The target was a DUF6933 domain-containing protein from Gammaproteobacteria, possibly a single domain of it. The site lay across a strand, neighbouring helices and their loops, and the binder was a 114-residue nanobody. All structures and binding effects described here were computed, not measured.

Target sequence: MIQLRCTKKVQDFIGIKKDNLCEISECETMLGNWMVNIFIQDRRKVICFMNERTLLSFVLTGVKKTKAKEALESFPIGLSQLLTFEAIDSGAIESLIQDSSKIEITATNSRKLLGNMNDLIYLYQSLITAEGGLGHCDMTSIIMKINRTPQRVLDWGNSITVTKALLQCAT

Starting nanobody: QVQLVETGGGLVQPGGSLRLSCTASGFTFSNKVMTWYRQAPGKQRELVAVIRPKGGRTNYTDSVRGRFTISRDNTKNMVYLQMNSLKPEDTAVYYCNVLLDLSWGQGTQVTVSS

Computed backbone of the complex, before any changes:
């Protein structure tokens, strides 16, 4: 089981009431919990997921208001795609996806992590625009670049390296 | 708008072959990582194969490696999945998509049964 720390924008997008938000709790899964935010690019909604421990991130496109909850339920698909593309062992991916089979939705609880998320979104938007927009860009290349960008909060390491090290310890 | 049309599914006996095709439109196909997924009844959609836009590098889930081949034709905006040595466990609806996009097509049914 994992928790998705959803911003107010995401809560409004999926139509979840405050009374239906789960209590914030710590997760014992290999990567822990994720923050979720939503942004507009080229008049389309894009959902961004960022790992709270490693800042590993990815985005999902093709998001529709009428299927808003389905977009969040697609987190395991998106994570599996990212990790497969990063050549992570398929057994490790299957374990992470099984741990993600139940998803709880919570509010956000860290202004620092929200700041990191919003910095990533700005970088996503800048790179997408530089490559000619959502319809033209190489989104997978953009995600890989962002996950290889040195981050001060990771002691100038990058999120994919920290993620791979974490997954090695858990096996 | 991402639009995807999958074709080439059907009924085939174990050990048989099928070639799936996917016609893509509404985006710059040559810049996108393309995928094949499958979904068996009562199961989650699972990744089968991936093909990168540049260099044509491919990857496969372990259960199909060596039996399935993903390919693309950037001039026709098409993705293919050649499926050989088919097994009953390959029975599913097959979908192509752009990596990390949620605009799924209708899919094409593949049934492997004696």
């Amino acid at each position: 089981m994992i928790q998705l720390r959803c911003t107010k924008k995401v809560q409004d997008f999926i139509g979840i009431k405050k009374d239906n938000l789960c209590e914030i709790s710590e997760c014992e899964t290999m990567l822990g919990n994720w923050m979720v935010n939503i942004f507009i690019q080229d008049r389309r909604k894009v959902i961004c997921f960022m790992n709270e421990r490693t800042l590993l991130s990815f985005v999902l496109t093709g998001v529709k208001k009428t299927k808003a909850k389905e977009a969040l339920e697609s987190f395991p698909i998106g994570l599996s795609q990212l990790l497969t593309f990063e050549a992570i062992d398929s057994g490790a991916i299957e374990s992470l996806i099984q741990d993600s089979s139940k998803i709880e939705i919570t509010a956000t609880n860290s202004r620092k992590l929200l700041g990191n998320m919003n910095d990533l979104i700005y970088l996503y938007q800048s790179l997408i625009t530089a490559e000619g927009g959502l319809g033209h860009c190489d989104m997978t290349s953009i995600i890989m670049k962002i996950n290889r960008t040195p981050q001060r909060v990771l002691d100038w390491g990058n999120s994919i390296t920290v993620t791979k090290a974490l997954l090695q310890c858990a096996t | 708008q991402v639009q995807l049309v999958e074709t080439g599914g059907g009924l085939v006996q174990p050990g048989g072959s099928l070639r799936l095709s996917c016609t893509a439109s509404g985006f710059t196909f040559s810049n996108k990582v393309m995928t094949w997924y499958r979904q068996a009844p009562g199961k989650q959609r699972e990744l089968v194969a991936v093909i990168r836009p540049k260099g044509g590098r491919t990857n496969y889930t372990d259960s199909v490696r060596g039996r399935f081949t993903i390919s693309r034709d950037n001039t026709k905006n098409m993705v293919y999945l050649q499926m050989n040595s088919l097994k009953p466990e390959d029975t599913a609806v097959y979908y192509c998509n752009v990596l990390l996009d949620l605009s799924w097509g209708q899919g094409t049914q593949v049934t492997v049964s004696s």

Numbering ran sequentially along each chain, not by an antibody scheme. In the starting model, the binder's CDR3 lay along target Leu60 and Thr61 and against the helix bearing Gln81 and Phe85. CDR2 also reached Phe85, while CDR1 met the target's Leu134–Cys137 loop. Each round mutated the baseline, meaning the best design so far.

Round 1. The prediction for Ser103→Pro: strongly affinity-reducing. This CDR3 serine had only grazed target Gly62, yet with proline the binder could not be placed reliably. Proline probably distorted the adjacent backbone, which paired with target Thr61. The baseline stood.

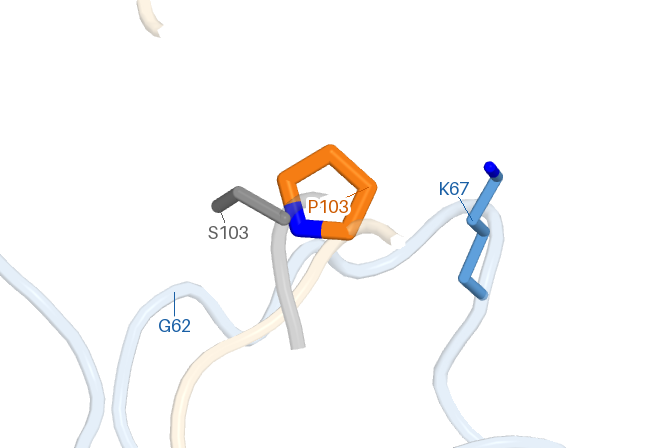
Ser103→Pro, with the old side chain in gray, the new one in orange, and target Gly62 and Lys67 in blue. The close-ups each come from a single predicted structure, whose polar contacts are dashed; the text goes by what most predictions agree on, which may be fewer bonds.

Round 2. With Lys32→Arg, the binder was predicted to hold the target more tightly. The CDR1 lysine had hydrogen-bonded to the backbone of target Leu134 and Cys137, whereas arginine only brushed Thr61, Cys137 and Met139. These contacts did not explain the gain. Arg32 entered the baseline.

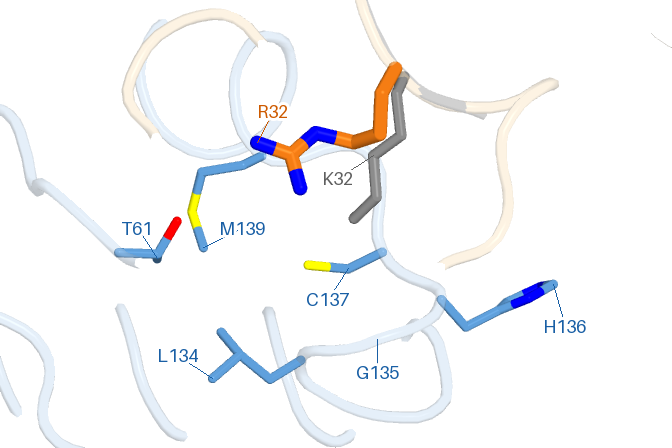
Lys32→Arg near target Thr61, Leu134, Cys137 and Met139.

Round 3. Once Leu100→Ser was in the sequence, modelled affinity was lower. The CDR3 leucine had nestled against target Leu60, Gly78 and Gln81. Serine retained the hydrogen bonds from its backbone to target Thr61 and Gln81 but gave up that packing, suggesting that the spot needed nonpolar bulk. Leucine stayed.

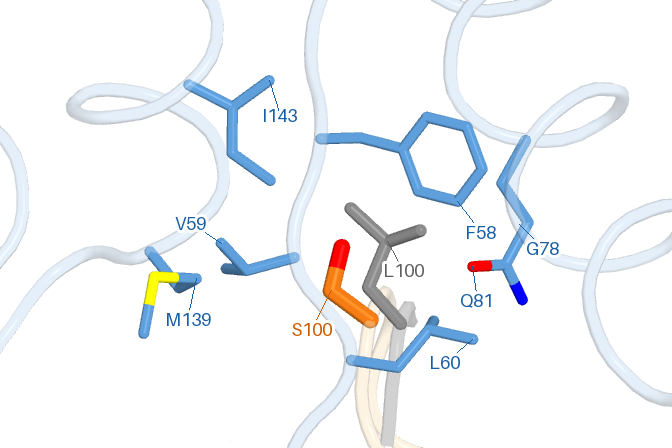
Leu100→Ser among target Phe58, Leu60, Gly78, Gln81 and Ile143.

Round 4. Where Arg52→Val was made, computed affinity fell sharply. The CDR2 arginine had rested on target Phe85, a natural partner for its long, flat-ended side chain. Valine made no lasting contact, perhaps for lack of reach, and was discarded.

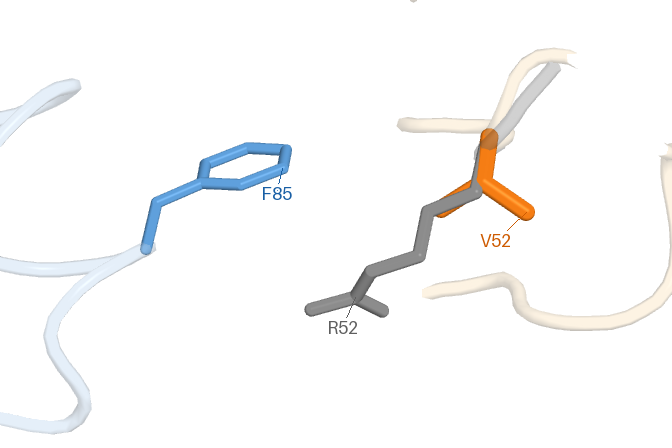
Arg52→Val beside target Phe85.

Round 5. Introducing Leu102→Pro greatly lowered predicted affinity. This CDR3 leucine had lain against target Leu60 and Ala71 and shared a backbone hydrogen bond with Thr61. The mutant yielded no dependable binding geometry. Proline lacks an amide hydrogen and restricts the chain, so it plausibly broke the backbone pairing. Leu102 was retained.

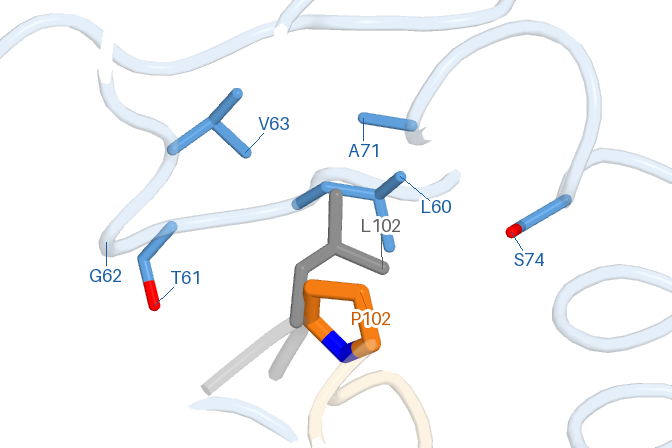
Leu102→Pro with target Leu60, Thr61, Ala71 and Ser74.

Round 6. Arg52→Glu with Leu99→Val, compared with the baseline, was predicted to roughly preserve affinity. Glutamate lost the contact with target Phe85, but in CDR3, valine met both Gln81 and Phe85 where leucine had met Gln81. Val99 may have offset a loss at position 52, though neither mutation was tested alone. The pair was not adopted.

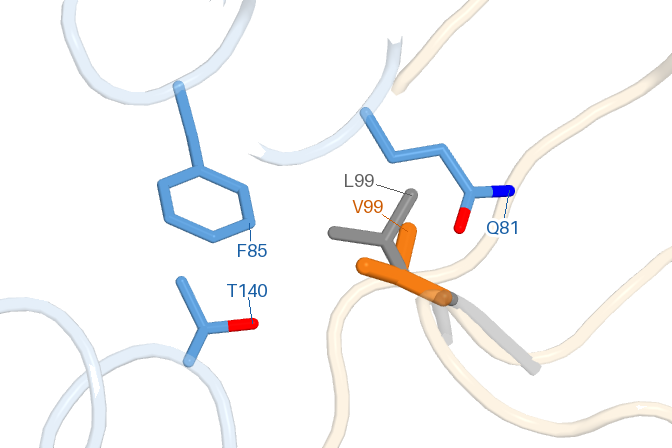
Leu99→Val near target Gln81, Phe85 and Thr140.

Round 7. Arg52→Leu came out as strongly affinity-reducing in the prediction. Arginine's contact with target Phe85 gave way to a complex too uncertain to interpret. As with valine, a hydrophobic side chain was apparently no substitute, even beside an aromatic ring. Arg52 stayed.

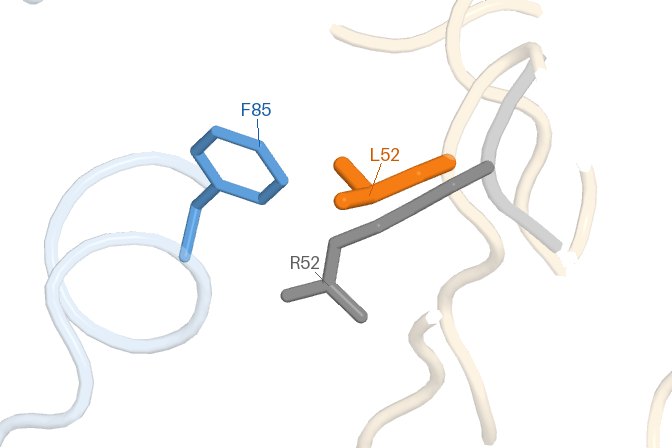
Arg52→Leu beside target Phe85.

Round 8. As for Phe27→Gln, the mutant was expected to bind far more loosely. The CDR1 ring had just skimmed target Gly135. Glutamine made no persistent contact, and binder Asp101 lost its hydrogen bond to the backbone of target Gly62. So large a penalty hinted that the ring supported the binder's own loop structure. The baseline was unchanged.

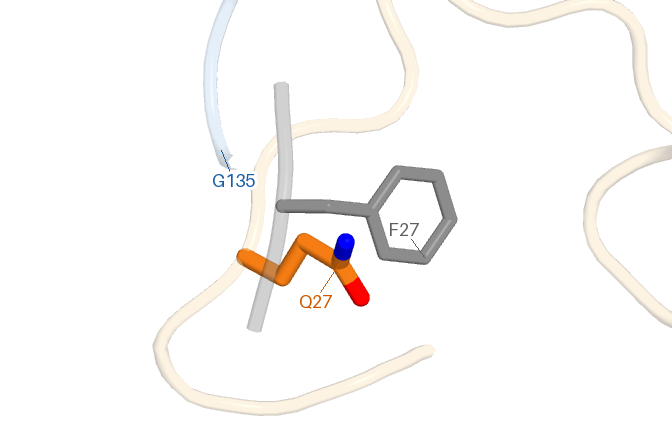
Phe27→Gln beside target Gly135.

Round 9. With Arg52→His and Ser103→Phe in the sequence, predicted affinity was lower. Histidine still leaned on target Phe85, while Phe103 lost serine's faint contact with Gly62. New packing appeared elsewhere, including binder Tyr37 against target Gln81, so the contacts did not account for the decline. Neither mutation could be blamed alone, and both were dropped.

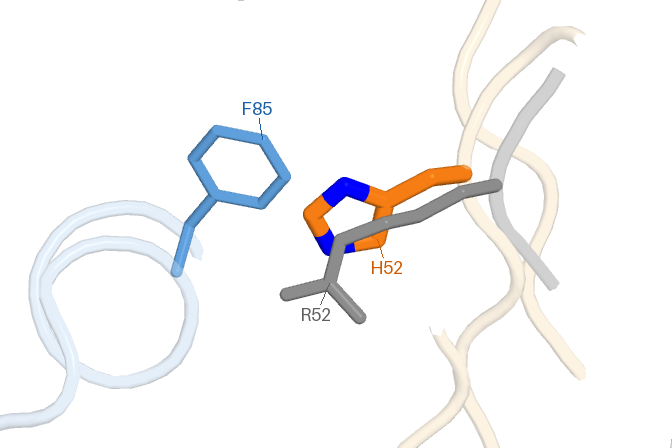
Arg52→His beside target Phe85.

Round 10. When Val33→Ser and Leu100→Phe were made, modelled affinity climbed. Phe100 kept leucine's contacts and backbone hydrogen bonds, and also reached target Phe58, Leu82, Thr140 and Ile143. In CDR1, Ser33 only grazed target Phe85 and Thr140, where valine had sat firmly against Phe85, and binder Val50 now met that ring. Better filling of a largely hydrophobic pocket was a plausible explanation, but the mutations were not separated. Both joined the baseline.

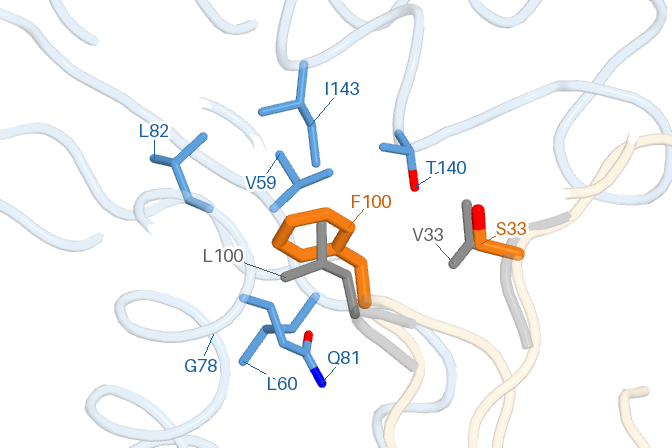
Leu100→Phe and Val33→Ser with target Leu60, Gly78, Gln81, Leu82, Thr140 and Ile143.

Round 11. Putting Arg32→Phe into the binder lowered its computed affinity. Arginine had lightly contacted target Leu134, Cys137, Asp138 and Met139, whereas phenylalanine settled against Gly135 and His136. This loop, with its backbone carbonyls and aspartate, seemed to prefer a flexible positive side chain to added packing. Arg32 remained.

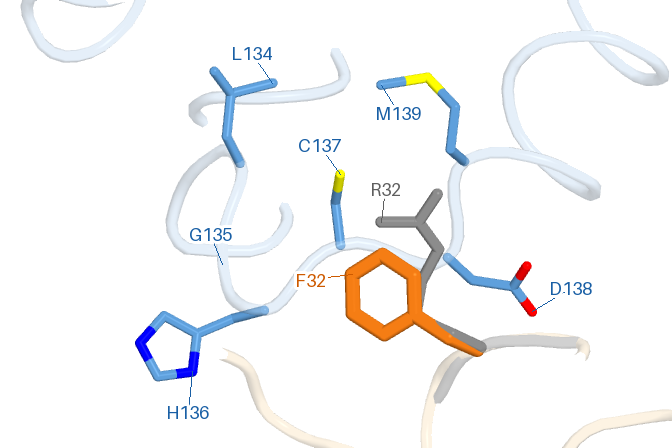
Arg32→Phe along target residues Leu134 to Met139.

Round 12. Phe27→His with Phe100→Ser was predicted to reduce affinity far below the baseline. Ser100 added hydrogen bonds to target Val59 and Gln81 but lost all the ring's packing. His27 no longer touched target Gly135, and neighbouring binder Thr28 lost its hydrogen bonds to Gly135 and His136. Both mutations could have contributed, consistent with rounds 3 and 8, and neither was kept.

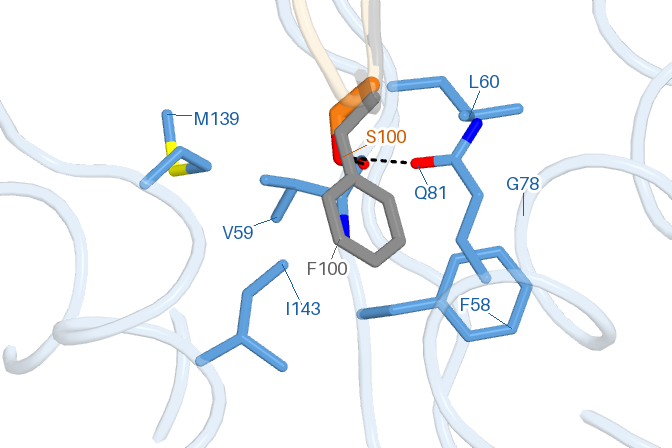
Phe100→Ser among target Phe58, Val59, Leu60, Gln81 and Ile143.

Round 13. The prediction for Phe29→Ser: essentially affinity-neutral. Neither side chain at this CDR1 position made sustained contact with the target, which probably explained the tolerance. The baseline kept Phe29.

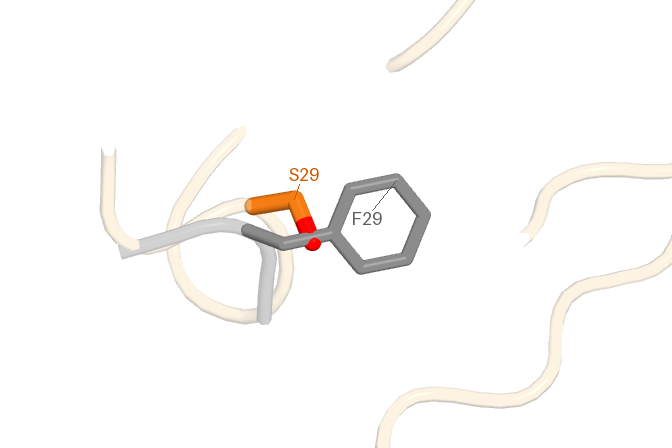
Phe29→Ser, with no target residue close enough to be drawn.

Round 14. Carrying Pro53→Gly and Phe100→Ile, the binder was modelled as binding much more loosely. Isoleucine kept the backbone hydrogen bonds and touched target Val59, Leu60, Gln81 and Ile143, but lost Phe58, Gly78, Leu82 and Thr140. In CDR2, glycine gave up proline's slight contact with target Asp138. Poorer pocket filling, a floppier loop or both may have been responsible. The baseline stood.

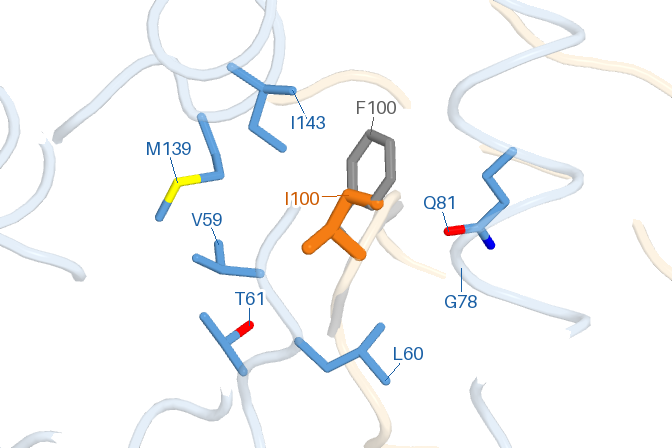
Phe100→Ile among target Val59, Leu60, Gly78, Gln81 and Ile143.

Round 15. Once Pro53→Ala and Leu99→Ala were in place, expected affinity was higher. Ala53 brushed target Asp138 as proline had. Ala99 kept leucine's contact with target Phe85 but shed those with Gln81 and Thr140. Meanwhile, binder Ser33 gained packing against Phe85 and a hydrogen bond to Thr140, and binder Asn31 settled against target His136. The smaller residues may have let CDR1 sit closer, although neither could be credited alone. Both were carried forward.

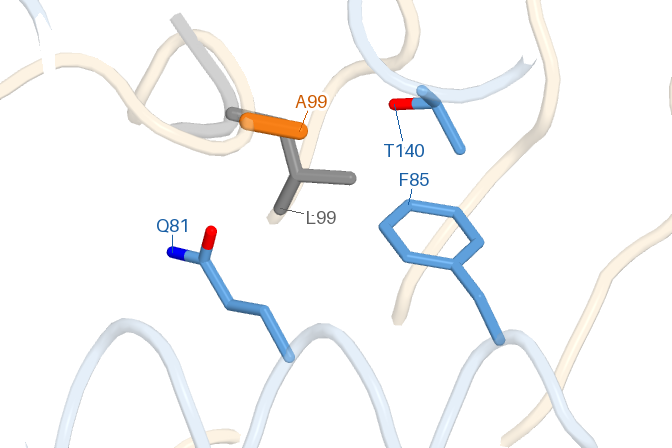
Leu99→Ala near target Gln81, Phe85 and Thr140.

Round 16. Phe27→Tyr, set against the baseline, was predicted to leave affinity about the same. Both rings skimmed target Gly135, and binder Arg32 picked up packing against target Met139. Unlike glutamine, tyrosine presumably preserved whatever support the large ring gave CDR1. It was not adopted.

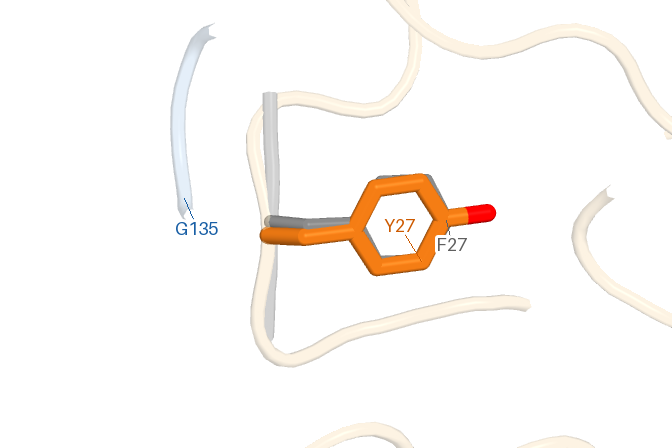
Phe27→Tyr beside target Gly135.

The best design overall came from round 15 and carried Lys32→Arg, Val33→Ser, Pro53→Ala, Leu99→Ala and Leu100→Phe. It was predicted to bind far better than the starting nanobody, with a confidently modelled interface.

Final sequence: QVQLVETGGGLVQPGGSLRLSCTASGFTFSNRSMTWYRQAPGKQRELVAVIRAKGGRTNYTDSVRGRFTISRDNTKNMVYLQMNSLKPEDTAVYYCNVAFDLSWGQGTQVTVSS

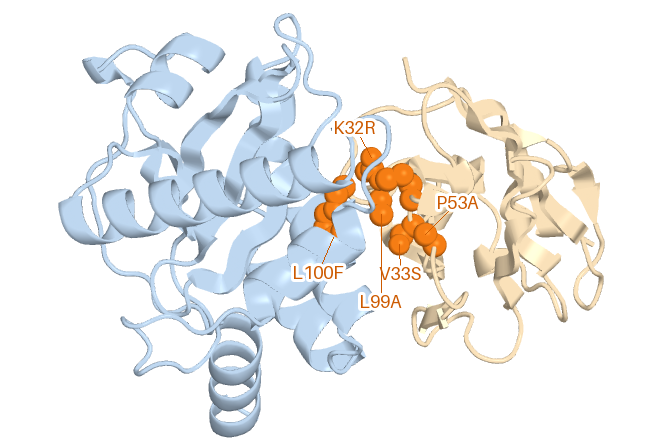
The final complex, with the target in pale blue, the binder in pale orange, and side chains that differ from the start as orange spheres.

Taken together, the predictions favored an interface built around CDR3. Binder positions 100 and 102 paired their backbones with target Thr61, with Leu102 covering target Leu60, Ala71 and Ser74. The best designs placed phenylalanine at 100, in the pocket lined by target Phe58, Leu60, Leu82 and Ile143. Around that core, the predictions favored arginine at binder position 32, arginine at 52 against target Phe85, and phenylalanine or tyrosine at 27. Small residues at 33, 53 and 99 also did well, though only paired mutations supported them.

The predictions argued against proline at binder positions 102 or 103, serine at 100, valine or leucine at 52, phenylalanine at 32 and glutamine at 27. Light contact did not make a position safe to change, since mutations at 27 and 103 carried large predicted penalties although the original residues scarcely met the target.